Designing a minibinder against an archaeal acyltransferase

The target is an acyltransferase from Archaea: MAFKWMLFCQLYTPIRKILEIIPMGYVKIVYLRLLGMKIGKNTLLGGTIKDPCVTEIGNNTTMGEYAVLYAHIHNYAKETITIKKVRIGNNCIVGAGAIVMPGVVMEDNSVLGAGALATKNRVLEKNKAYGGNPAKEISSKGSKI

The starting binder is: SKALAMFLIDKIQKENGIDEIEINLKPSAKEAAEHISKKVKLSEKNKRLLIRAIRILKQYGFN

Modelled complex:
Amino acid sequence: MAFKWMLFCQLYTPIRKILEIIPMGYVKIVYLRLLGMKIGKNTLLGGTIKDPCVTEIGNNTTMGEYAVLYAHIHNYAKETITIKKVRIGNNCIVGAGAIVMPGVVMEDNSVLGAGALATKNRVLEKNKAYGGNPAKEISSKGSKI
Amino acid sequence: SKALAMFLIDKIQKENGIDEIEINLKPSAKEAAEHISKKVKLSEKNKRLLIRAIRILKQYGFN
């Protein structure tokens, strides 16, 4: 470990330049698309996608670290599993640590604040911001003023 | 694998116009698939695929 790590560090400059051309987030995006996920252009995914093939994310959308998208939920008390596609539009923000439940739709330019919970089947309307658990609109008019 | 189960279920949902699917994991995979098949009127091929998908889901325990 130490010898290989030291060698890797000394080759750092040429390797770093190569990695800047192939961003690690791009590798994640390619992997998710191979698993069947529809992902738009210029989208950054810092969190966890539990169910890539039943999740769609549009262009220019940012998903923060530790955020989680669920297209399935297990009810252990009833011993059921529910599956419903998650759709996130263009120019959206999924805040760091936010949780998105099955069937959620985030319309274009909507924002889910850090740590917020979008509950099952919730529709986050375009150009609006939501926060809290459960997520509630954070004054859409205030965001423009 | 879990990915295979979700892929099969997504395919079945798309082919039958199912927006949301709830699967009861208490009964056997065959019984659970039969219940869904009656409700949605799945073809025999899709019922067999659903049985396979549910068996995988039961093995993996979901979070």

Every structure and binding verdict here comes from computation rather than experiment.

1. We begin with F7R/D10Q, in the binder's first helix. Phe7 only grazes target Cys53, while Asp10 rests against target Val54. The pair is expected to raise affinity, and becomes the incumbent, our best design so far. Arg7 hydrogen-bonds to the backbone of target Leu35, and Gln10 touches both Cys53 and Val54. The new bond may help, as may removing a charge beside nonpolar residues, but we cannot separate the two.

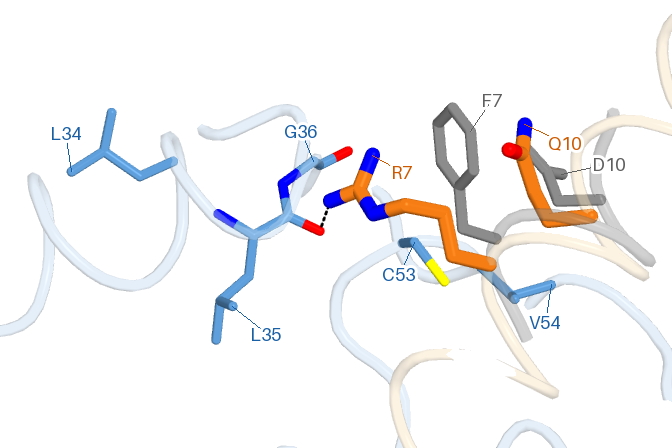
F7R/D10Q near target Leu35, Cys53 and Val54, with old side chains gray, new ones orange and target residues blue. Here and below, any dashes link polar atoms that lie close in one sampled model; the text goes by what most predictions agree on, which may be fewer bonds.

2. Next is I21V/E22F/K26Y. In the binder's strand, Ile21 meets target Ile83 through backbone and side chain, and Glu22 hydrogen-bonds to target Thr80; just beyond, Lys26 touches target Glu79. The predicted verdict is strongly destabilizing for binding. No reliable bound arrangement emerges, so we cannot assign blame among the substitutions.

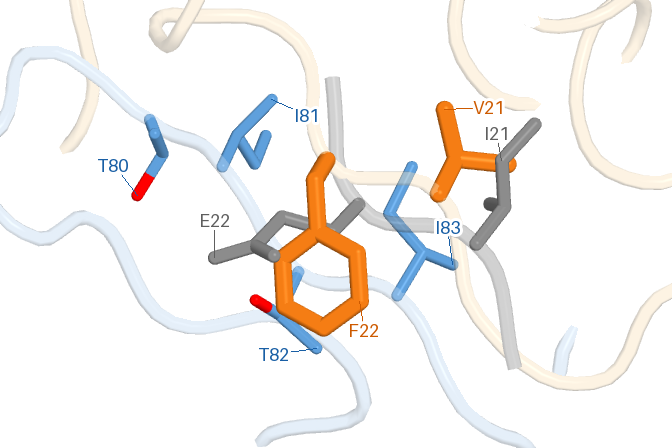
I21V and E22F, overlaid on the earlier design's pose, beside target Thr80 to Ile83.

3. E22K/I23L changes the glutamate bonded to target Thr80 and the isoleucine paired with target Ile81. As I read the prediction, this is a non-event for binding. Lys22 still touches Thr80 without the hydrogen bond, and Leu23 keeps only the backbone bond to Ile81. That suggests some freedom in these side chains while the strands stay paired.

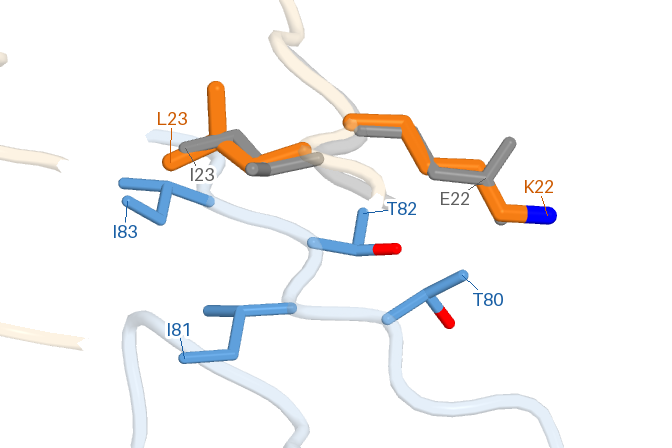
E22K/I23L alongside target Thr80 to Ile83.

4. Q13F replaces a glutamine in the first helix that hardly reaches target Ile83. It is expected to raise affinity, and this variant becomes the incumbent. Phe13 lies against target Val54 and Ile83, and binder Asp19 gains a backbone hydrogen bond with target Lys85, although binder Glu20 loses its contacts with target Thr82 and Lys120. The ring probably covers nonpolar surface that glutamine left exposed.

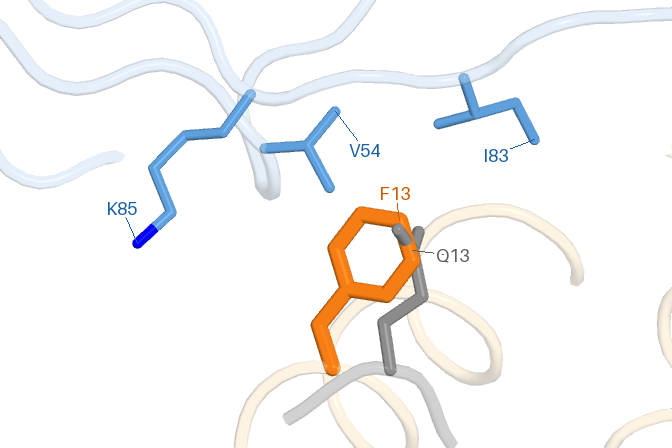
Q13F with target Val54, Ile83 and Lys85.

5. F62M alters a residue near the binder's C-terminus, whose ring sits against target His72 and Ile81. The computed verdict is neutral for binding. Met62 makes no lasting contact, while binder Ala3 now touches target Cys9. The ring appears dispensable.

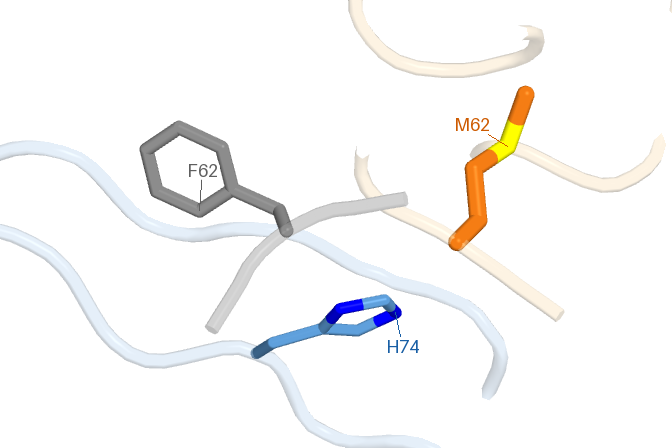
F62M near target His74, with the old binder overlaid on the new pose.

6. M6I/F13N changes two residues of the first helix: Met6 touches target Asp51 and Ile83, and Phe13 touches target Val54 and Ile83. I read the prediction as a loss for binding. Ile6 meets target His72 instead, Asn13 has no steady partner, and the Asp19 bond to target Lys85 disappears. Binder Lys2 gains hydrogen bonds to target His72 and His74, evidently not enough. Uncovering Ile83 is a plausible cost, and either substitution could contribute.

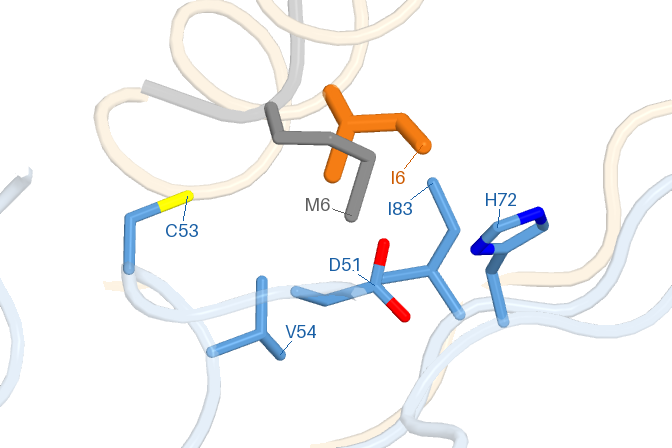
M6I among target Asp51, Val54, His72 and Ile83.

7. K26R lengthens the binder loop residue that leans on target Glu79. It is expected to leave affinity intact. Arg26 forms a salt bridge with Glu79 and a hydrogen bond to the backbone of target Ala77. Why no gain? Perhaps water competes for these groups, so that pairing them earns little.

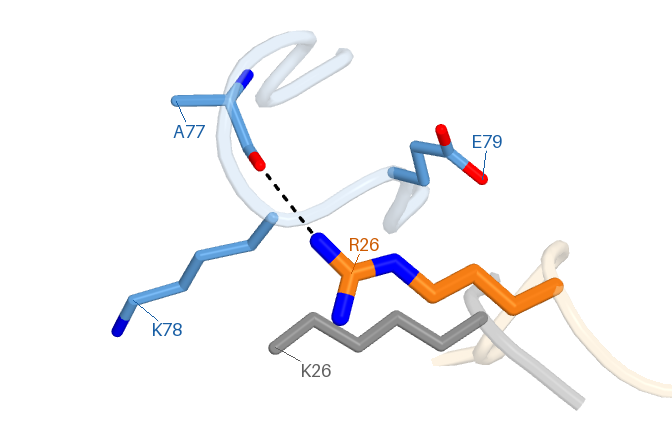
K26R beside target Ala77, Lys78 and Glu79.

8. Now take I9V/E20L/F62Y. Binder Ile9 touches target Ile83, Glu20 forms a salt bridge with target Lys84, and Phe62 meets target His72 and Ile81. The predicted verdict is severely destabilizing, and the complex can no longer be modelled with confidence. Leucine cannot make that salt bridge, which makes it a suspect, but the smaller valine or the tyrosine hydroxyl could also matter.

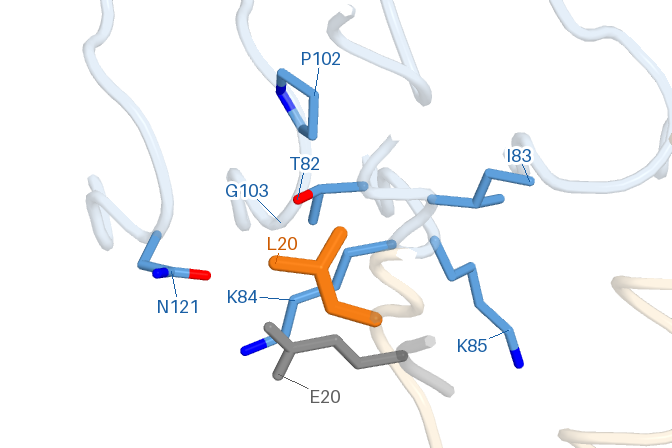
E20L, overlaid on the earlier design's pose, near target Thr82 to Lys85.

9. K2Y puts a ring near the binder's N-terminus, where the incumbent's lysine has no consistent partner. To my eye, the computed result is a non-event for binding. Tyr2 touches and hydrogen-bonds to target His72, while binder Phe62 loses target Ile81. The gain and loss may simply cancel.

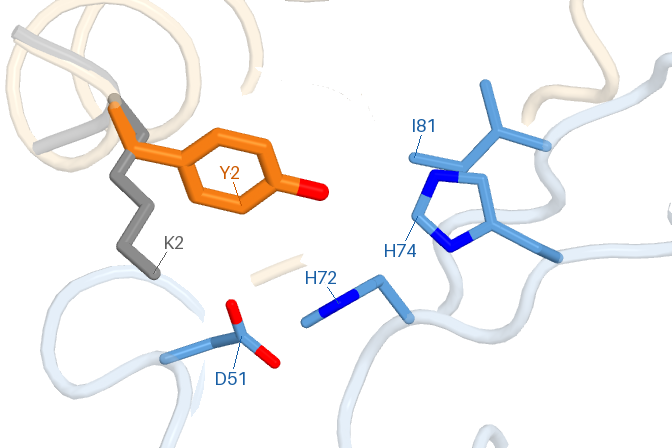
K2Y with target Asp51, His72, His74 and Ile81.

10. F13T exchanges the binder ring lying over target Val54 and Ile83 for a small polar side chain. It is expected to lower affinity. Thr13 holds neither residue, and binder Asp19 lets go of target Lys85, although Glu20 recovers target Thr82 and Lys120. This largely reverses what we saw with Q13F, supporting the idea that position 13 needs hydrophobic bulk.

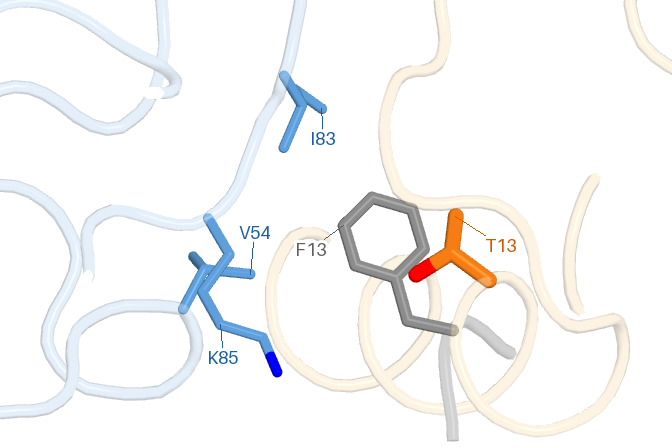
F13T with target Val54, Ile83 and Lys85.

11. I21V, on its own, trims one carbon from the binder strand residue that hydrogen-bonds to target Ile83 and rests against it. The computed verdict is strongly destabilizing. Yet Val21 keeps both interactions, and only the packing of binder Asp19 against target Lys85 goes. The contacts do not explain so large a drop; the extra carbon may fill space at the interface or support the binder's fold. This substitution could account for much of the decline in variant 2.

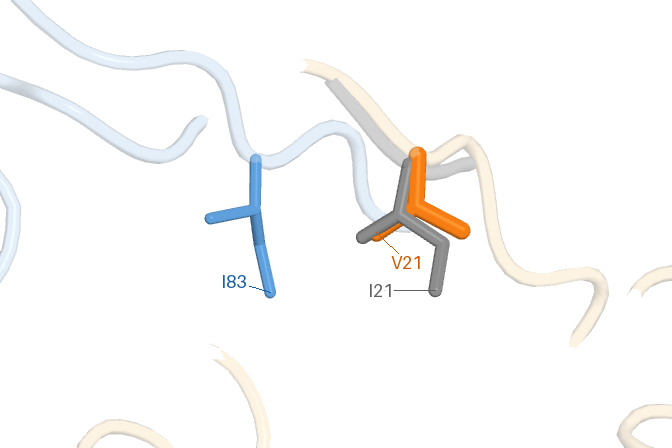
I21V next to target Ile83.

12. I9V/K26R/F62M changes the binder residues touching target Ile83, Glu79, and the His72 and Ile81 pair, respectively. I take the prediction as neither gain nor loss. Val9 still reaches Ile83, Arg26 again bonds to Glu79 and Ala77, and Met62 has no stable contact. Since valine is tolerated here, suspicion in variant 8 shifts toward E20L or F62Y.

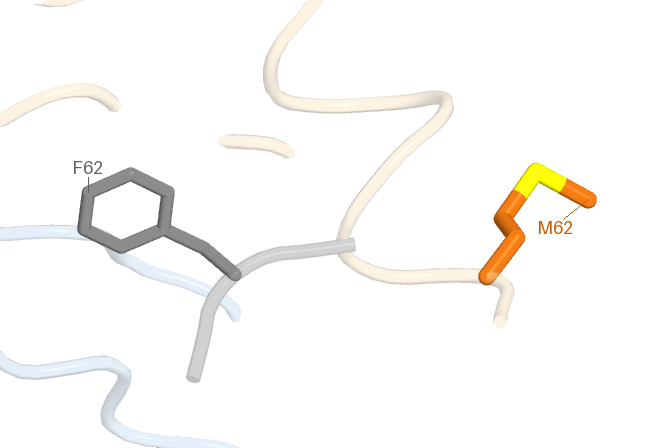
F62M, with the old binder overlaid on the new pose and no target residue near enough to draw.

13. In K14E/K26R/N46H, binder Lys14 and Asn46, in the first and third helices, start without steady target contacts, while Lys26 touches target Glu79. The combination is expected to leave affinity about where it was. Glu14 forms a salt bridge with target Lys38, Arg26 repeats its bonds, and His46 stays off the target. Again, extra charge pairs seem to buy little.

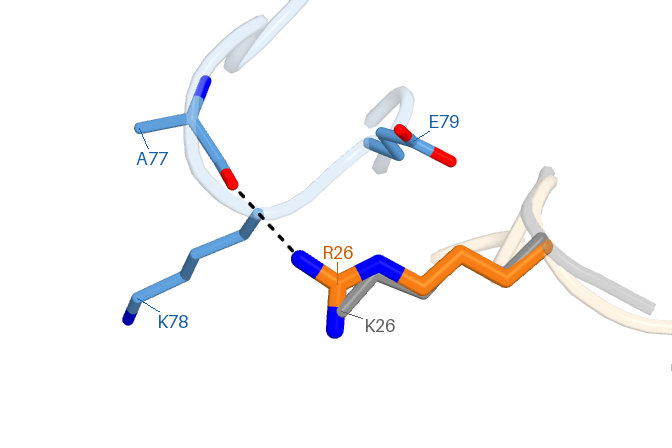
K26R beside target Ala77, Lys78 and Glu79.

14. Consider M6L/R7M/K26R. Binder Met6 touches target Asp51 and Ile83, Arg7 bonds to the backbone of target Leu35, and Lys26 meets target Glu79. The predicted verdict is destabilizing. Leu6 keeps the methionine's partners and Arg26 bridges to Glu79, but Met7 lies against Leu35 and Cys53 with no hydrogen bond. Binder Gln10 also loses target Cys53, and Phe13 loses target Val54. Because K26R alone is neutral, the helix substitutions are the likelier cause, perhaps through that missing bond.

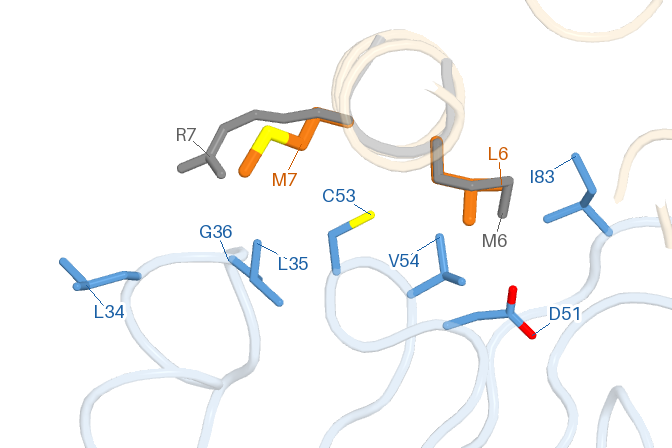
M6L/R7M near target Leu35, Asp51, Cys53 and Ile83.

15. L25E/K26H/F62M alters the binder's loops. Leu25 nestles against target His74, Glu79 and Ile81, with a backbone bond to Glu79; Lys26 touches Glu79, and Phe62 touches His72 and Ile81. The way I see it, the prediction is a loss for binding. Glu25 keeps the backbone bond and hydrogen-bonds to His74, His26 only brushes Glu79, and Met62 meets His74 and Ile81. Placing a carboxylate beside nonpolar Ile81 and acidic Glu79 is probably costly, though His26 may share the blame.

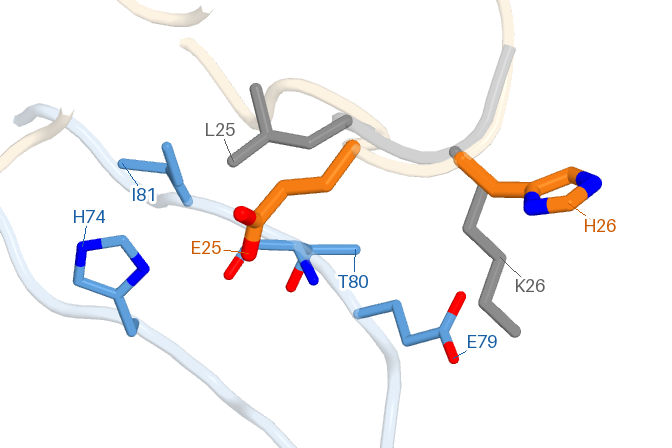
L25E/K26H with target His74 and Glu79 to Ile81, the old binder overlaid on the new pose.

16. In A3H/E31Q/F62M, binder Ala3 and Glu31, in the first and second helices, have no regular target partner, while Phe62 touches target His72 and Ile81. The combination is expected to raise affinity, and becomes the incumbent. His3 hydrogen-bonds to the backbone of target Leu35 and lies against Leu35 and Cys53, although Gln10 loses Cys53 and Phe13 loses Val54. Gln31 stays off the target, and Met62 keeps the ring's partners. With F62M neutral alone, His3 is the likeliest contributor, but no variant isolates it.

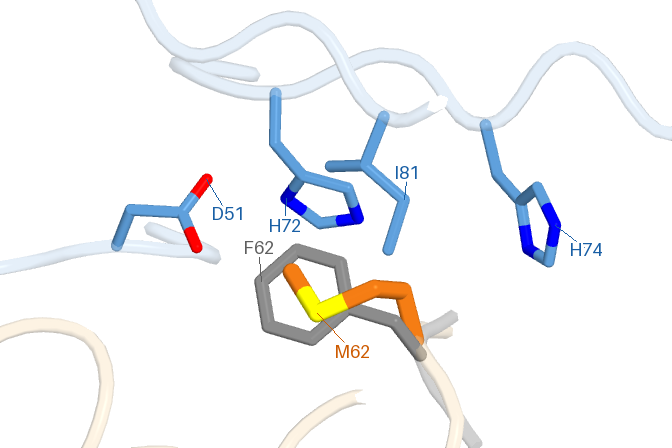
F62M with target Asp51, His72, His74 and Ile81.

17. I21S puts a small polar residue where the binder's isoleucine bonds to and rests against target Ile83. The computed verdict is strongly destabilizing. Ser21 keeps only the backbone bond. Binder Ile9 and Phe13 also lose Ile83, and Arg7 loses its bond to target Leu35. Together with I21V, this suggests that the full isoleucine helps seat the binder against Ile83.

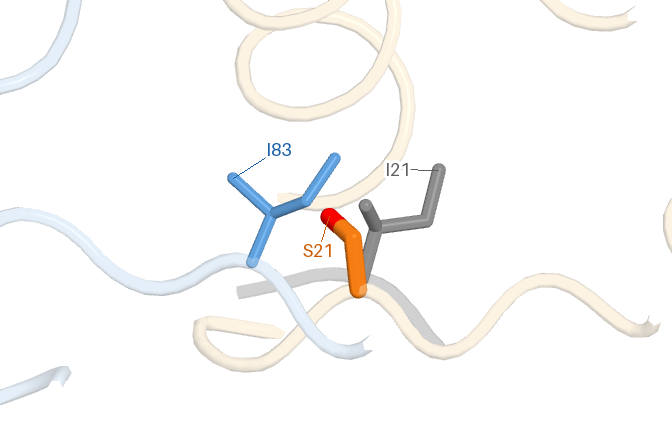
I21S next to target Ile83.

The best design overall is variant 16, carrying A3H/F7R/D10Q/Q13F/E31Q/F62M. It has a confidently modelled interface and is predicted to bind far better than the starting design.

Its sequence is: SKHLAMRLIQKIFKENGIDEIEINLKPSAKQAAEHISKKVKLSEKNKRLLIRAIRILKQYGMN

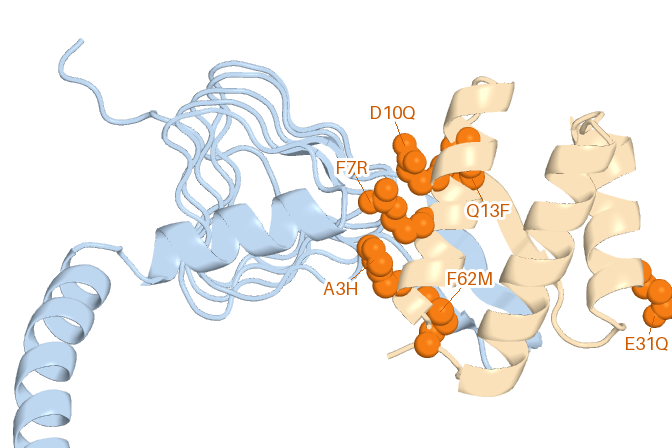
The final complex, with the target pale blue, the binder pale orange and side chains that differ from the start as orange spheres.

So what does this target want? The predictions favor a binder strand paired along the target's Glu79 to Lys85, through backbone hydrogen bonds from binder positions 19, 21, 23 and 25. They favor a hydrophobic cluster around target Ile83, formed by binder Met6, Ile9, Phe13 and Ile21. The evidence is clearest for isoleucine at 21 and a large nonpolar side chain at 13. Near target Leu35, they favor hydrogen-bond donors that reach the backbone, here His3 and Arg7, with Gln10 against target Val54, though each arrived with other substitutions.

Keeping binder Leu25 against target Ile81, and Glu20 paired with target Lys84, looks prudent on the evidence of combined variants. Positions 2, 22, 23, 26 and 62 accept at least some changes, and added salt bridges at 14 and 26 bring no predicted benefit. Above all, the predictions argue against shrinking position 21, even by one carbon, or putting a small polar residue at 13.